Engineer: The target is a luciferase-like domain-containing protein from unclassified Candidatus Rokubacteria, possibly a single domain of it: MHVHPFNSPKYLREYVQPAVNDGLRASGRKREDLTYVTSTFVVVGDTEQELAQNRQAVKQQIAFYASTRTYEPVLAAHGWQDLTPALHRKSIEGDWTGMANVITDEMVDTFAVTGTYETIGRKIQERYGGLLDRTSLYQPYQPGLDDPRLPRLIKEFNG

The starting minibinder has 69 residues: SREELLRLMFQVMDIILEYGEKERGQEVVFLEYGYENPDKAVFKVYDKKGKAKVYVLSLEEMEELLRQQ

Modelled complex:
Amino acid sequence: MHVHPFNSPKYLREYVQPAVNDGLRASGRKREDLTYVTSTFVVVGDTEQELAQNRQAVKQQIAFYASTRTYEPVLAAHGWQDLTPALHRKSIEGDWTGMANVITDEMVDTFAVTGTYETIGRKIQERYGGLLDRTSLYQPYQPGLDDPRLPRLIKEFNG
Amino acid sequence: SREELLRLMFQVMDIILEYGEKERGQEVVFLEYGYENPDKAVFKVYDKKGKAKVYVLSLEEMEELLRQQ
């Protein structure tokens, strides 16, 4: 079972899991017959500058998905569904900066996990432990940077 | 355009992850994404050992991936 990266624990518990459980009951299958696999957005940095840059990039990513009707239910789980038409209008107008600026820090903390390279693995487990069986991470790319912290993080996260 | 590039990148990310797993026979556990001027998407995909592979795709190449779905 793959879930789109634009999600939250509340969305998974209140919308995704009930719909999947209804399908399991109709087919006679059990929860343990499924593996939940999703990606999650992360804001990873060891400095304020790294965190600020990556946070802004994640705001752009969230704004893009949130601007479409397909993902309006993710916002609705948190009472933020009115953002979708507002973001869609800004997208039509080509106002990408304005779209990102609509996304609050609370929304980033809801839809992404923020931490340092040392802490991020624990924070992901705290937020998603018990909801997901496997998690892949999405992070904005910084061209020309070959950061040794990332391979170490990946090894520790899976090891 | 940059907007079009970003929209396609967000649509193809899961495809890139699945493609990486099939091609390498290993679980892909981390993805970085970005772009380079002028209009190339860049995906950097890591396996469990932290080894990276870089995919560079044009708008046309991303559209082709979506058509294959």
């Amino acid at each position: 079972m793959h879930v789109h990266p634009f999600n939250s624990p509340k969305y998974l518990r209140e919308y995704v899991q009930p719909a999947v459980n209804d399908g399991l009951r109709a087919s006679g299958r059990k929860r343990e017959d499924l593996t939940y696999v999703t990606s999650t957005f992360v804001v990873v940095g060891d400095t304020e500058q790294e965190l600020a840059q990556n946070r802004q990039a994640v705001k752009q990513q969230i704004a893009f998905y949130a601007s479409t009707r397909t993902y309006e239910p993710v916002l609705a789980a948190h009472g933020w569904q009115d953002l979708t038409p507002a973001l869609h209008r800004k997208s039509i107008e080509g106002d990408w900066t304005g779209m990102a600026n609509v996304i609050t820090d609370e929304m980033v903390d809801t839809f992404a996990v923020t931490g340092t390279y040392e802490t991020i693995g624990r924070k992901i487990q705290e937020r998603y432990g018990g909801l997901l069986d496997r998690t892949s991470l999405y992070q904005p790319y910084q061209p020309g940077l070959d950061d040794p912290r990332l391979p170490r993080l990946i090894k520790e996260f899976n090891g | 355009s940059r907007e079009e590039l970003l929209r396609l990148m967000f649509q193809v990310m899961d495809i890139i992850l699945e493609y990486g797993e099939k091609e390498r026979g290993q679980e892909v556990v981390f993805l970085e994404y970005g772009y380079e001027n002028p209009d190339k998407a860049v995906f950097k995909v890591y396996d469990k050992k932290g080894k990276a592979k870089v995919y560079v795709l044009s708008l046309e190449e991303m559209e082709e991936l979506l058509r294959q779905q």

What is the site like?

Analyst: It spans a target strand around L137 to P140, helical residues including F64, Y65, L150 and I154, and nearby loops. All structures and outcomes here are predictions, and real binding may differ.

Engineer: What does the binder mutant D14I/V29L/E36Y/D47Y do?

Analyst: It alters helix 1 and strands 1 and 2 of a starting design that has no reliable pose. It underperforms in silico and also lacks a dependable placement, so contacts cannot explain why.

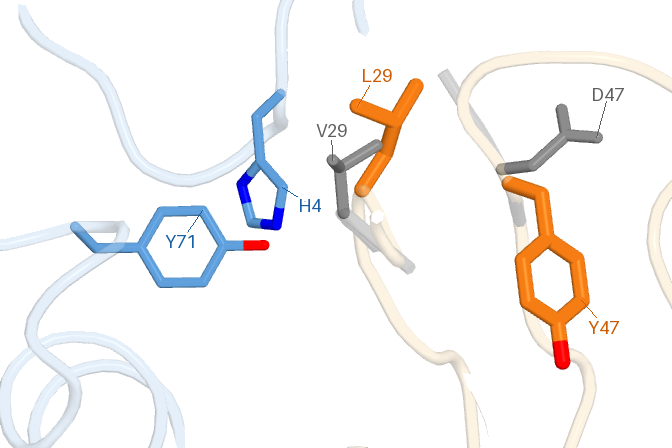
V29L and D47Y near target H4 and Y71, with the old binder laid onto the new pose, old side chains gray, new ones orange and target residues blue. In every panel, a dashed line is a polar contact in that particular model; only those that persist from model to model count as bonds in the text.

Engineer: And F10Y/F30L?

Analyst: These phenylalanines, in helix 1 and strand 1, have no assignable contacts. The mutant is predicted to bind more tightly and becomes the running best. A pose emerges: Y10 lies against target Q60, Q61, F64 and Y65, with a backbone hydrogen bond to Y65, while L30 meets target L137, L150 and I154. Both plausibly suit these largely nonpolar surfaces, but neither earns separate credit.

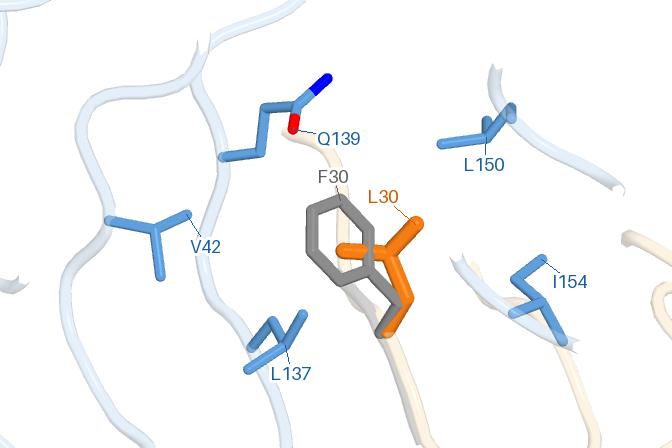
F30L with target L137, L150 and I154.

Engineer: What about G50L, in strand 3?

Analyst: G50 only grazes target I154. The mutation is expected to help and is kept. Leucine reaches target L150, P151 and I154, probably covering hydrophobic surface that glycine leaves exposed, although binder K48 loses target N158.

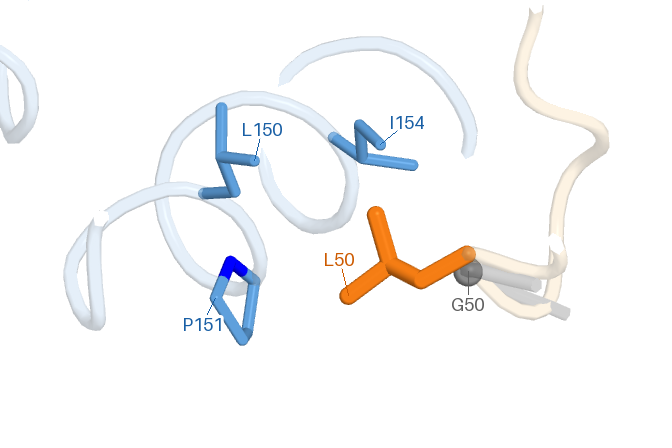
G50L with target L150, P151 and I154.

Engineer: How does E3M/E21R/Y33H fare?

Analyst: In helix 1, E3 rests on target W96, and E21 brushes R134 and S136. In strand 1, Y33 hydrogen-bonds to target Q61, contacts P140 and pairs backbones with Q139 and Y141. The mutant is far inferior by the score, with no reliable pose. Histidine may fill tyrosine's place poorly, but the glutamate replacements could also contribute.

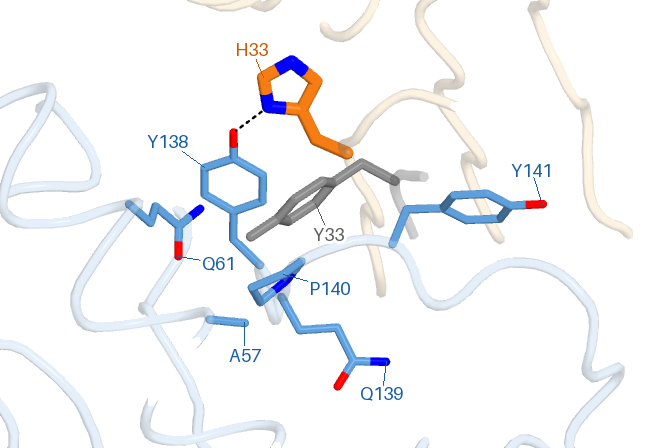
Y33H with target Q61, Q139, P140 and Y141.

Engineer: And R7F/Y10F/E18Q/G34W?

Analyst: Helical R7 leans on target F64 and W96, Y10 occupies the Y65 patch, and E18 has no steady partner. Strand residue G34 skims target Y141 and P143. The combination is computed to be strongly unfavorable, and the placement becomes uncertain. Losing the tyrosine hydroxyl or crowding the strand with tryptophan are possible causes.

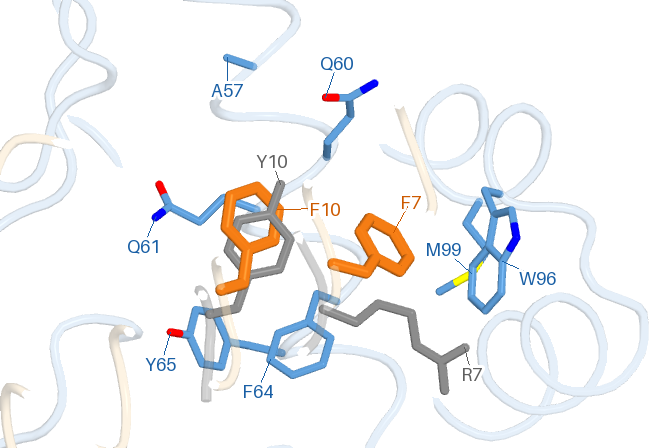
Y10F and R7F with target Q61, F64, Y65 and W96.

Engineer: What happens with E32R, in strand 1?

Analyst: E32 hydrogen-bonds to target Q139 and lies against Y141 and L150. This charge reversal is expected to hurt. Arginine keeps those contacts, while binder D14 loses target P5, so there is no clear local explanation.

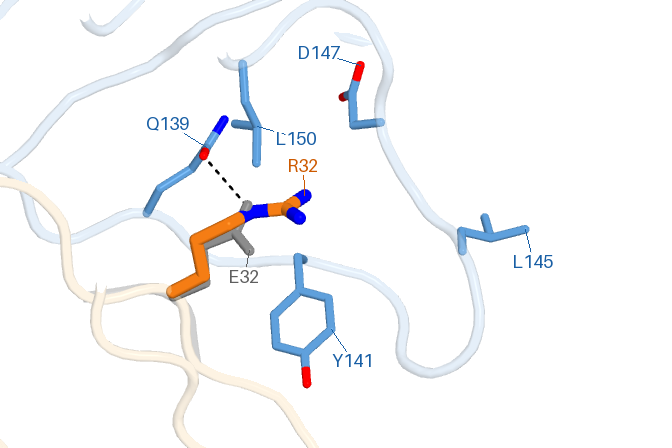
E32R with target Q139, Y141, D147 and L150.

Engineer: And within D14P/Y19R/E32R/Y35M?

Analyst: E32 starts as before. In helix 1, D14 touches target P5 and hydrogen-bonds to Y138, while Y19 lacks a steady contact. Strand residue Y35 grazes target P143. This mutant outperforms the running best in silico and replaces it. R32 adds a salt bridge to target D147, and binder Y33 gains Y138, although binder Y10 and V28 lose target Q60 and S136 respectively. P14, R19 and M35 make little or no contact. Since E32R alone is unfavorable, the gain apparently needs one or more of its companions.

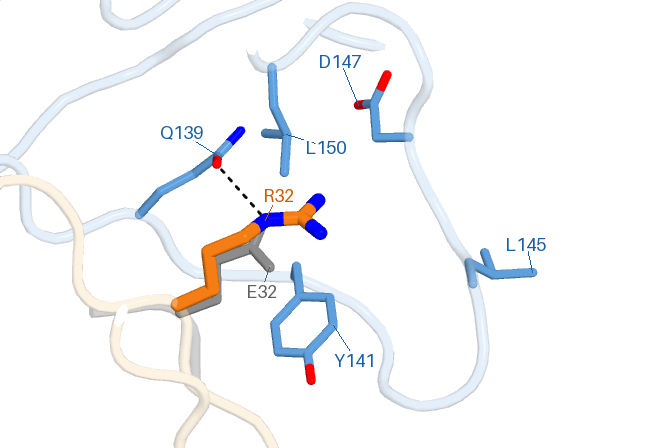
E32R beside target Q139, Y141 and D147.

Engineer: What does M13L do in helix 1?

Analyst: M13 sits against target Y138. Predicted binding is about unchanged, and the mutation is not kept. Leucine preserves that contact, suggesting either hydrophobic side chain serves, though binder L17 and K44 lose their packing on target Y138 and Y141.

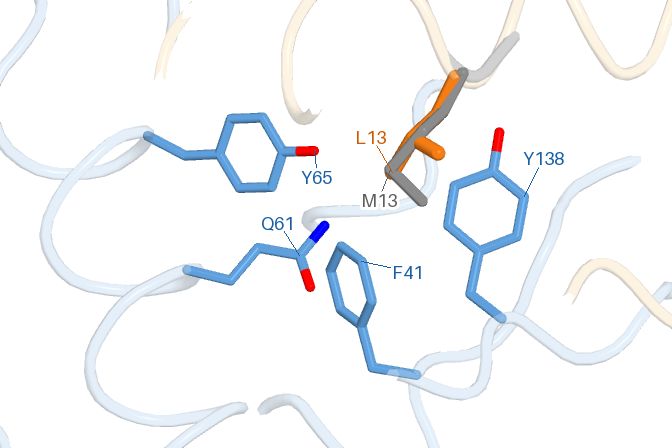
M13L with target F41 and Y138.

Engineer: How about Y10N/R32H/Y33W?

Analyst: Y10 covers target Q61, F64 and Y65, R32 bridges to D147, and Y33 pairs with Q139 and Y141. The mutant is predicted to bind much more weakly. The pose shifts: N10 hardly touches the target, H32 engages Y141 without the salt bridge, and W33 moves onto F64 and Y65. Losing backbone pairing at position 33 and several helix contacts probably contributes.

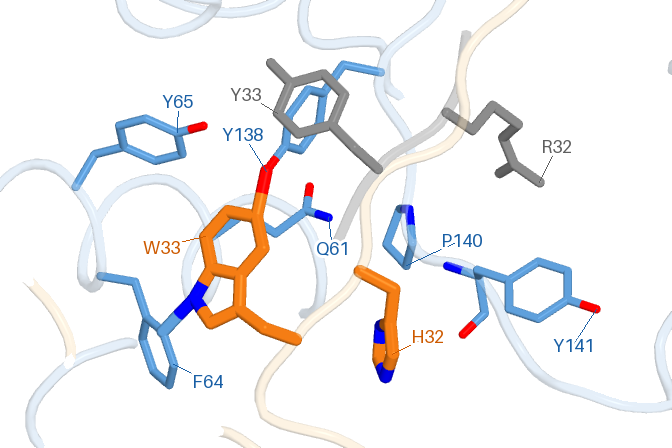
Y33W and R32H with target F64, Y65 and Y141, with the old binder laid onto the new pose.

Engineer: And L6Q/Y10E/M13R/R32E?

Analyst: Helical L6 brushes target Q60, M13 meets Y138, and Y10 and R32 start as just described. This set underperforms badly in silico. Q6 reaches target F64 and R13 touches P5 and Y138, but E10 retains only Y65, and E32 lacks the D147 bridge. Replacing an aromatic ring with a charge beside target F64 may be costly, though that change is not isolated.

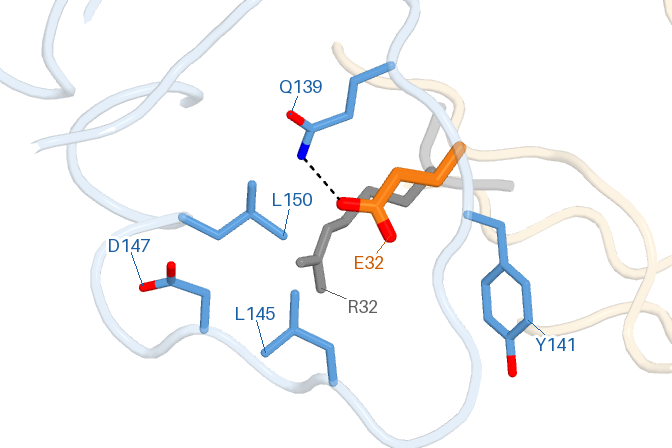
R32E with target Q139, Y141 and D147.

Engineer: What of V29F/L30I/K44W?

Analyst: V29 pairs backbones with target L137 and touches I154 and F157. L30 nestles among target L137, L150, L153 and I154. In strand 2, K44 contacts target Y141 and forms a salt bridge with D146. The changes are expected to hurt greatly, and no trustworthy pose remains. Added bulk, altered branching or the lost charge could each be responsible.

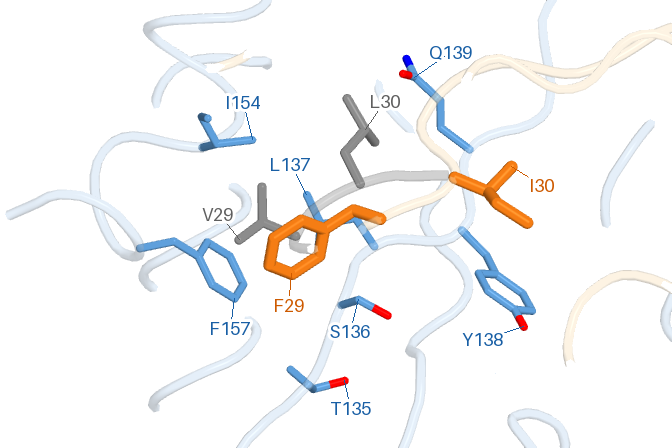
L30I and V29F with target L137, I154 and F157, with the mutant laid onto the earlier pose.

Engineer: And I16V/L17Q, in helix 1?

Analyst: I16 has no stable partner, and L17 rests on target Y138. The pair is superior by the score and carries forward. Q17 keeps that packing and hydrogen-bonds to target S39, S136 and Y138, so its amide likely suits this hydroxyl-rich spot. V16 stays off the interface but could contribute indirectly. Binder M13 also gains target F41, and binder Y46 bonds to D146.

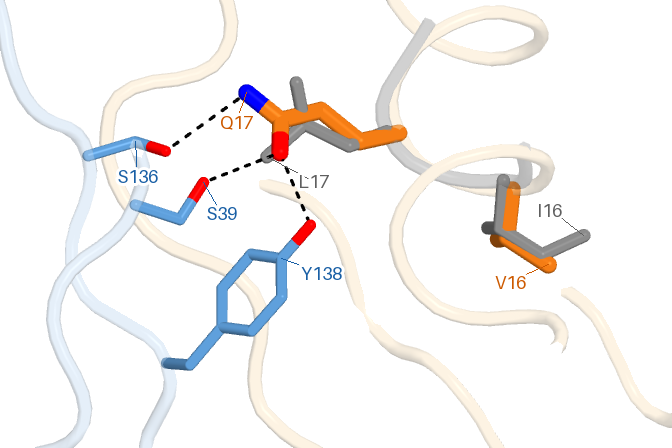
L17Q and I16V with target S39, S136 and Y138.

Engineer: How does V29I/R32N/Y33F/L50I compare?

Analyst: V29 touches target I154, R32 lies on Y141 and L150, Y33 bonds to Q61, and L50 covers L150, P151 and I154. The mutant is computed to be highly unfavorable. Backbone pairing survives, but F33 lacks the Q61 hydrogen bond, and neither N32 nor I50 reaches target L150. Strand pairing alone seems insufficient.

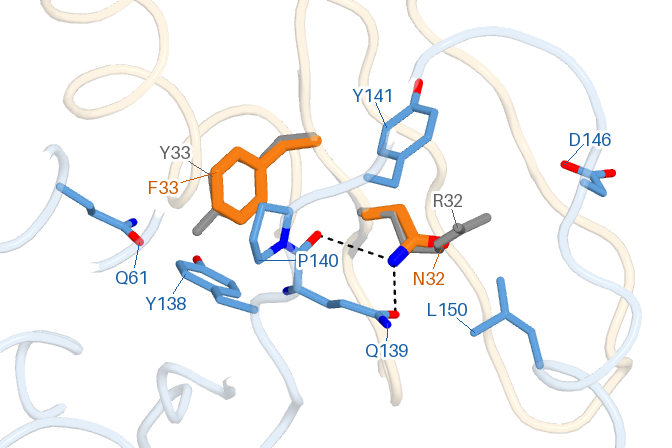
Y33F and R32N with target Q61, Q139, Y141 and L150.

Engineer: What about R7M/E27W?

Analyst: R7 contacts target F64 and W96 and now hydrogen-bonds to S91. Loop residue E27 forms a salt bridge with target R134. Much weaker binding is predicted, without a dependable pose. The lost polar interactions may matter, since neither replacement is charged.

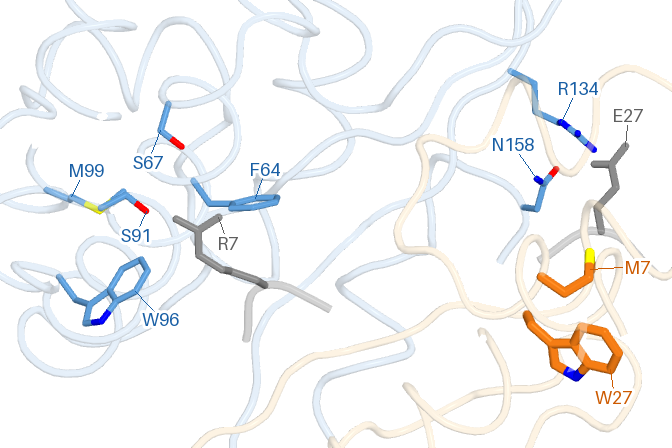
R7M and E27W with target F64, S91, W96 and R134, with the mutant laid onto the earlier pose.

Engineer: And M13L/E27D?

Analyst: M13 touches target F41 and Y138, and E27 pairs with R134. The mutant is roughly level by the score, so the running best stands. L13 keeps only Y138, while D27 preserves the salt bridge, suggesting that a shorter acid suffices.

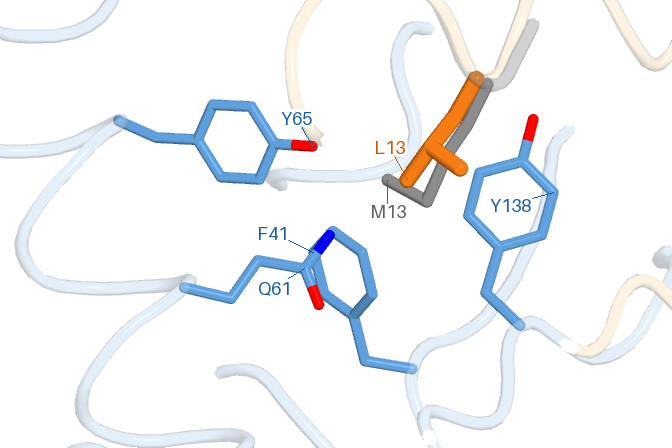
M13L beside target F41, Y65 and Y138.

Engineer: What does M13L/R24M/E27D give?

Analyst: M13 and E27 start with the same partners, and R24, in helix 1, has no consistent contact. This mutant is predicted to bind more tightly and is kept. L13 meets target Y138, D27 bridges to R134, and M24 has no steady partner either. Comparison with M13L/E27D points to R24M in this background, but the contacts do not explain why.

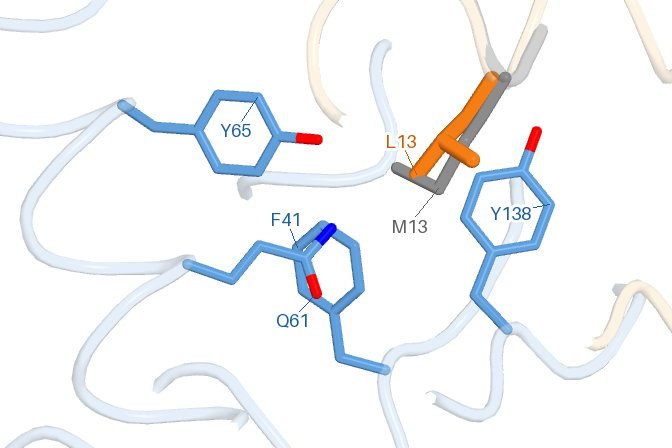
M13L with target F41, Q61 and Y138.

Engineer: Which design is best overall?

Analyst: It carries F10Y/M13L/D14P/I16V/L17Q/Y19R/R24M/E27D/F30L/E32R/Y35M/G50L, far outperforms the start in silico and has a confidently predicted interface: SREELLRLMYQVLPIVQERGEKEMGQDVVLLRYGMENPDKAVFKVYDKKLKAKVYVLSLEEMEELLRQQ

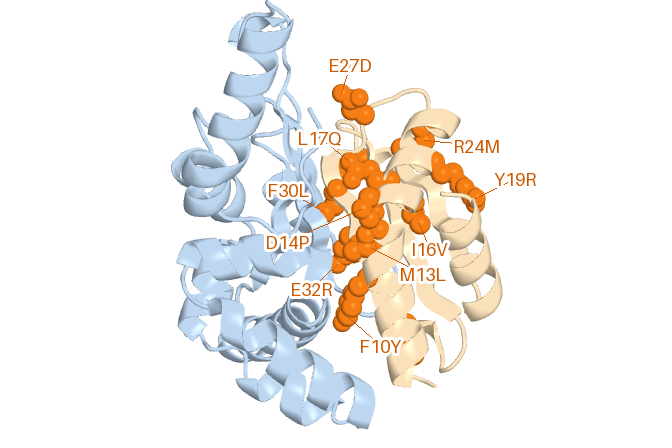
The final complex, with the target pale blue, the binder pale orange and side chains that differ from the start as orange spheres.

Engineer: What does this target want from a binder?

Analyst: The predictions favor a strand whose residues 29, 31 and 33 pair backbones with target L137, Q139 and Y141. Binder Y33 adds a hydrogen bond to target Q61, and leucines at 30 and 50 cover the hydrophobic patch around target L150 and I154. On the binder helix, they favor R7 and Y10 against target F64, leucine or methionine at 13 against Y138, and glutamine at 17 among the target's hydroxyls. At the edges, an acid at 27 and lysine at 44 complement target R134 and D146.

Arginine at 32 depends on context, and its salt bridge is absent from the final design. The predictions disfavor mutants that replace binder R7, Y10 or Y33, or put bulky aromatics at 27, 29, 34 or 44, though all those warnings come from combined mutations.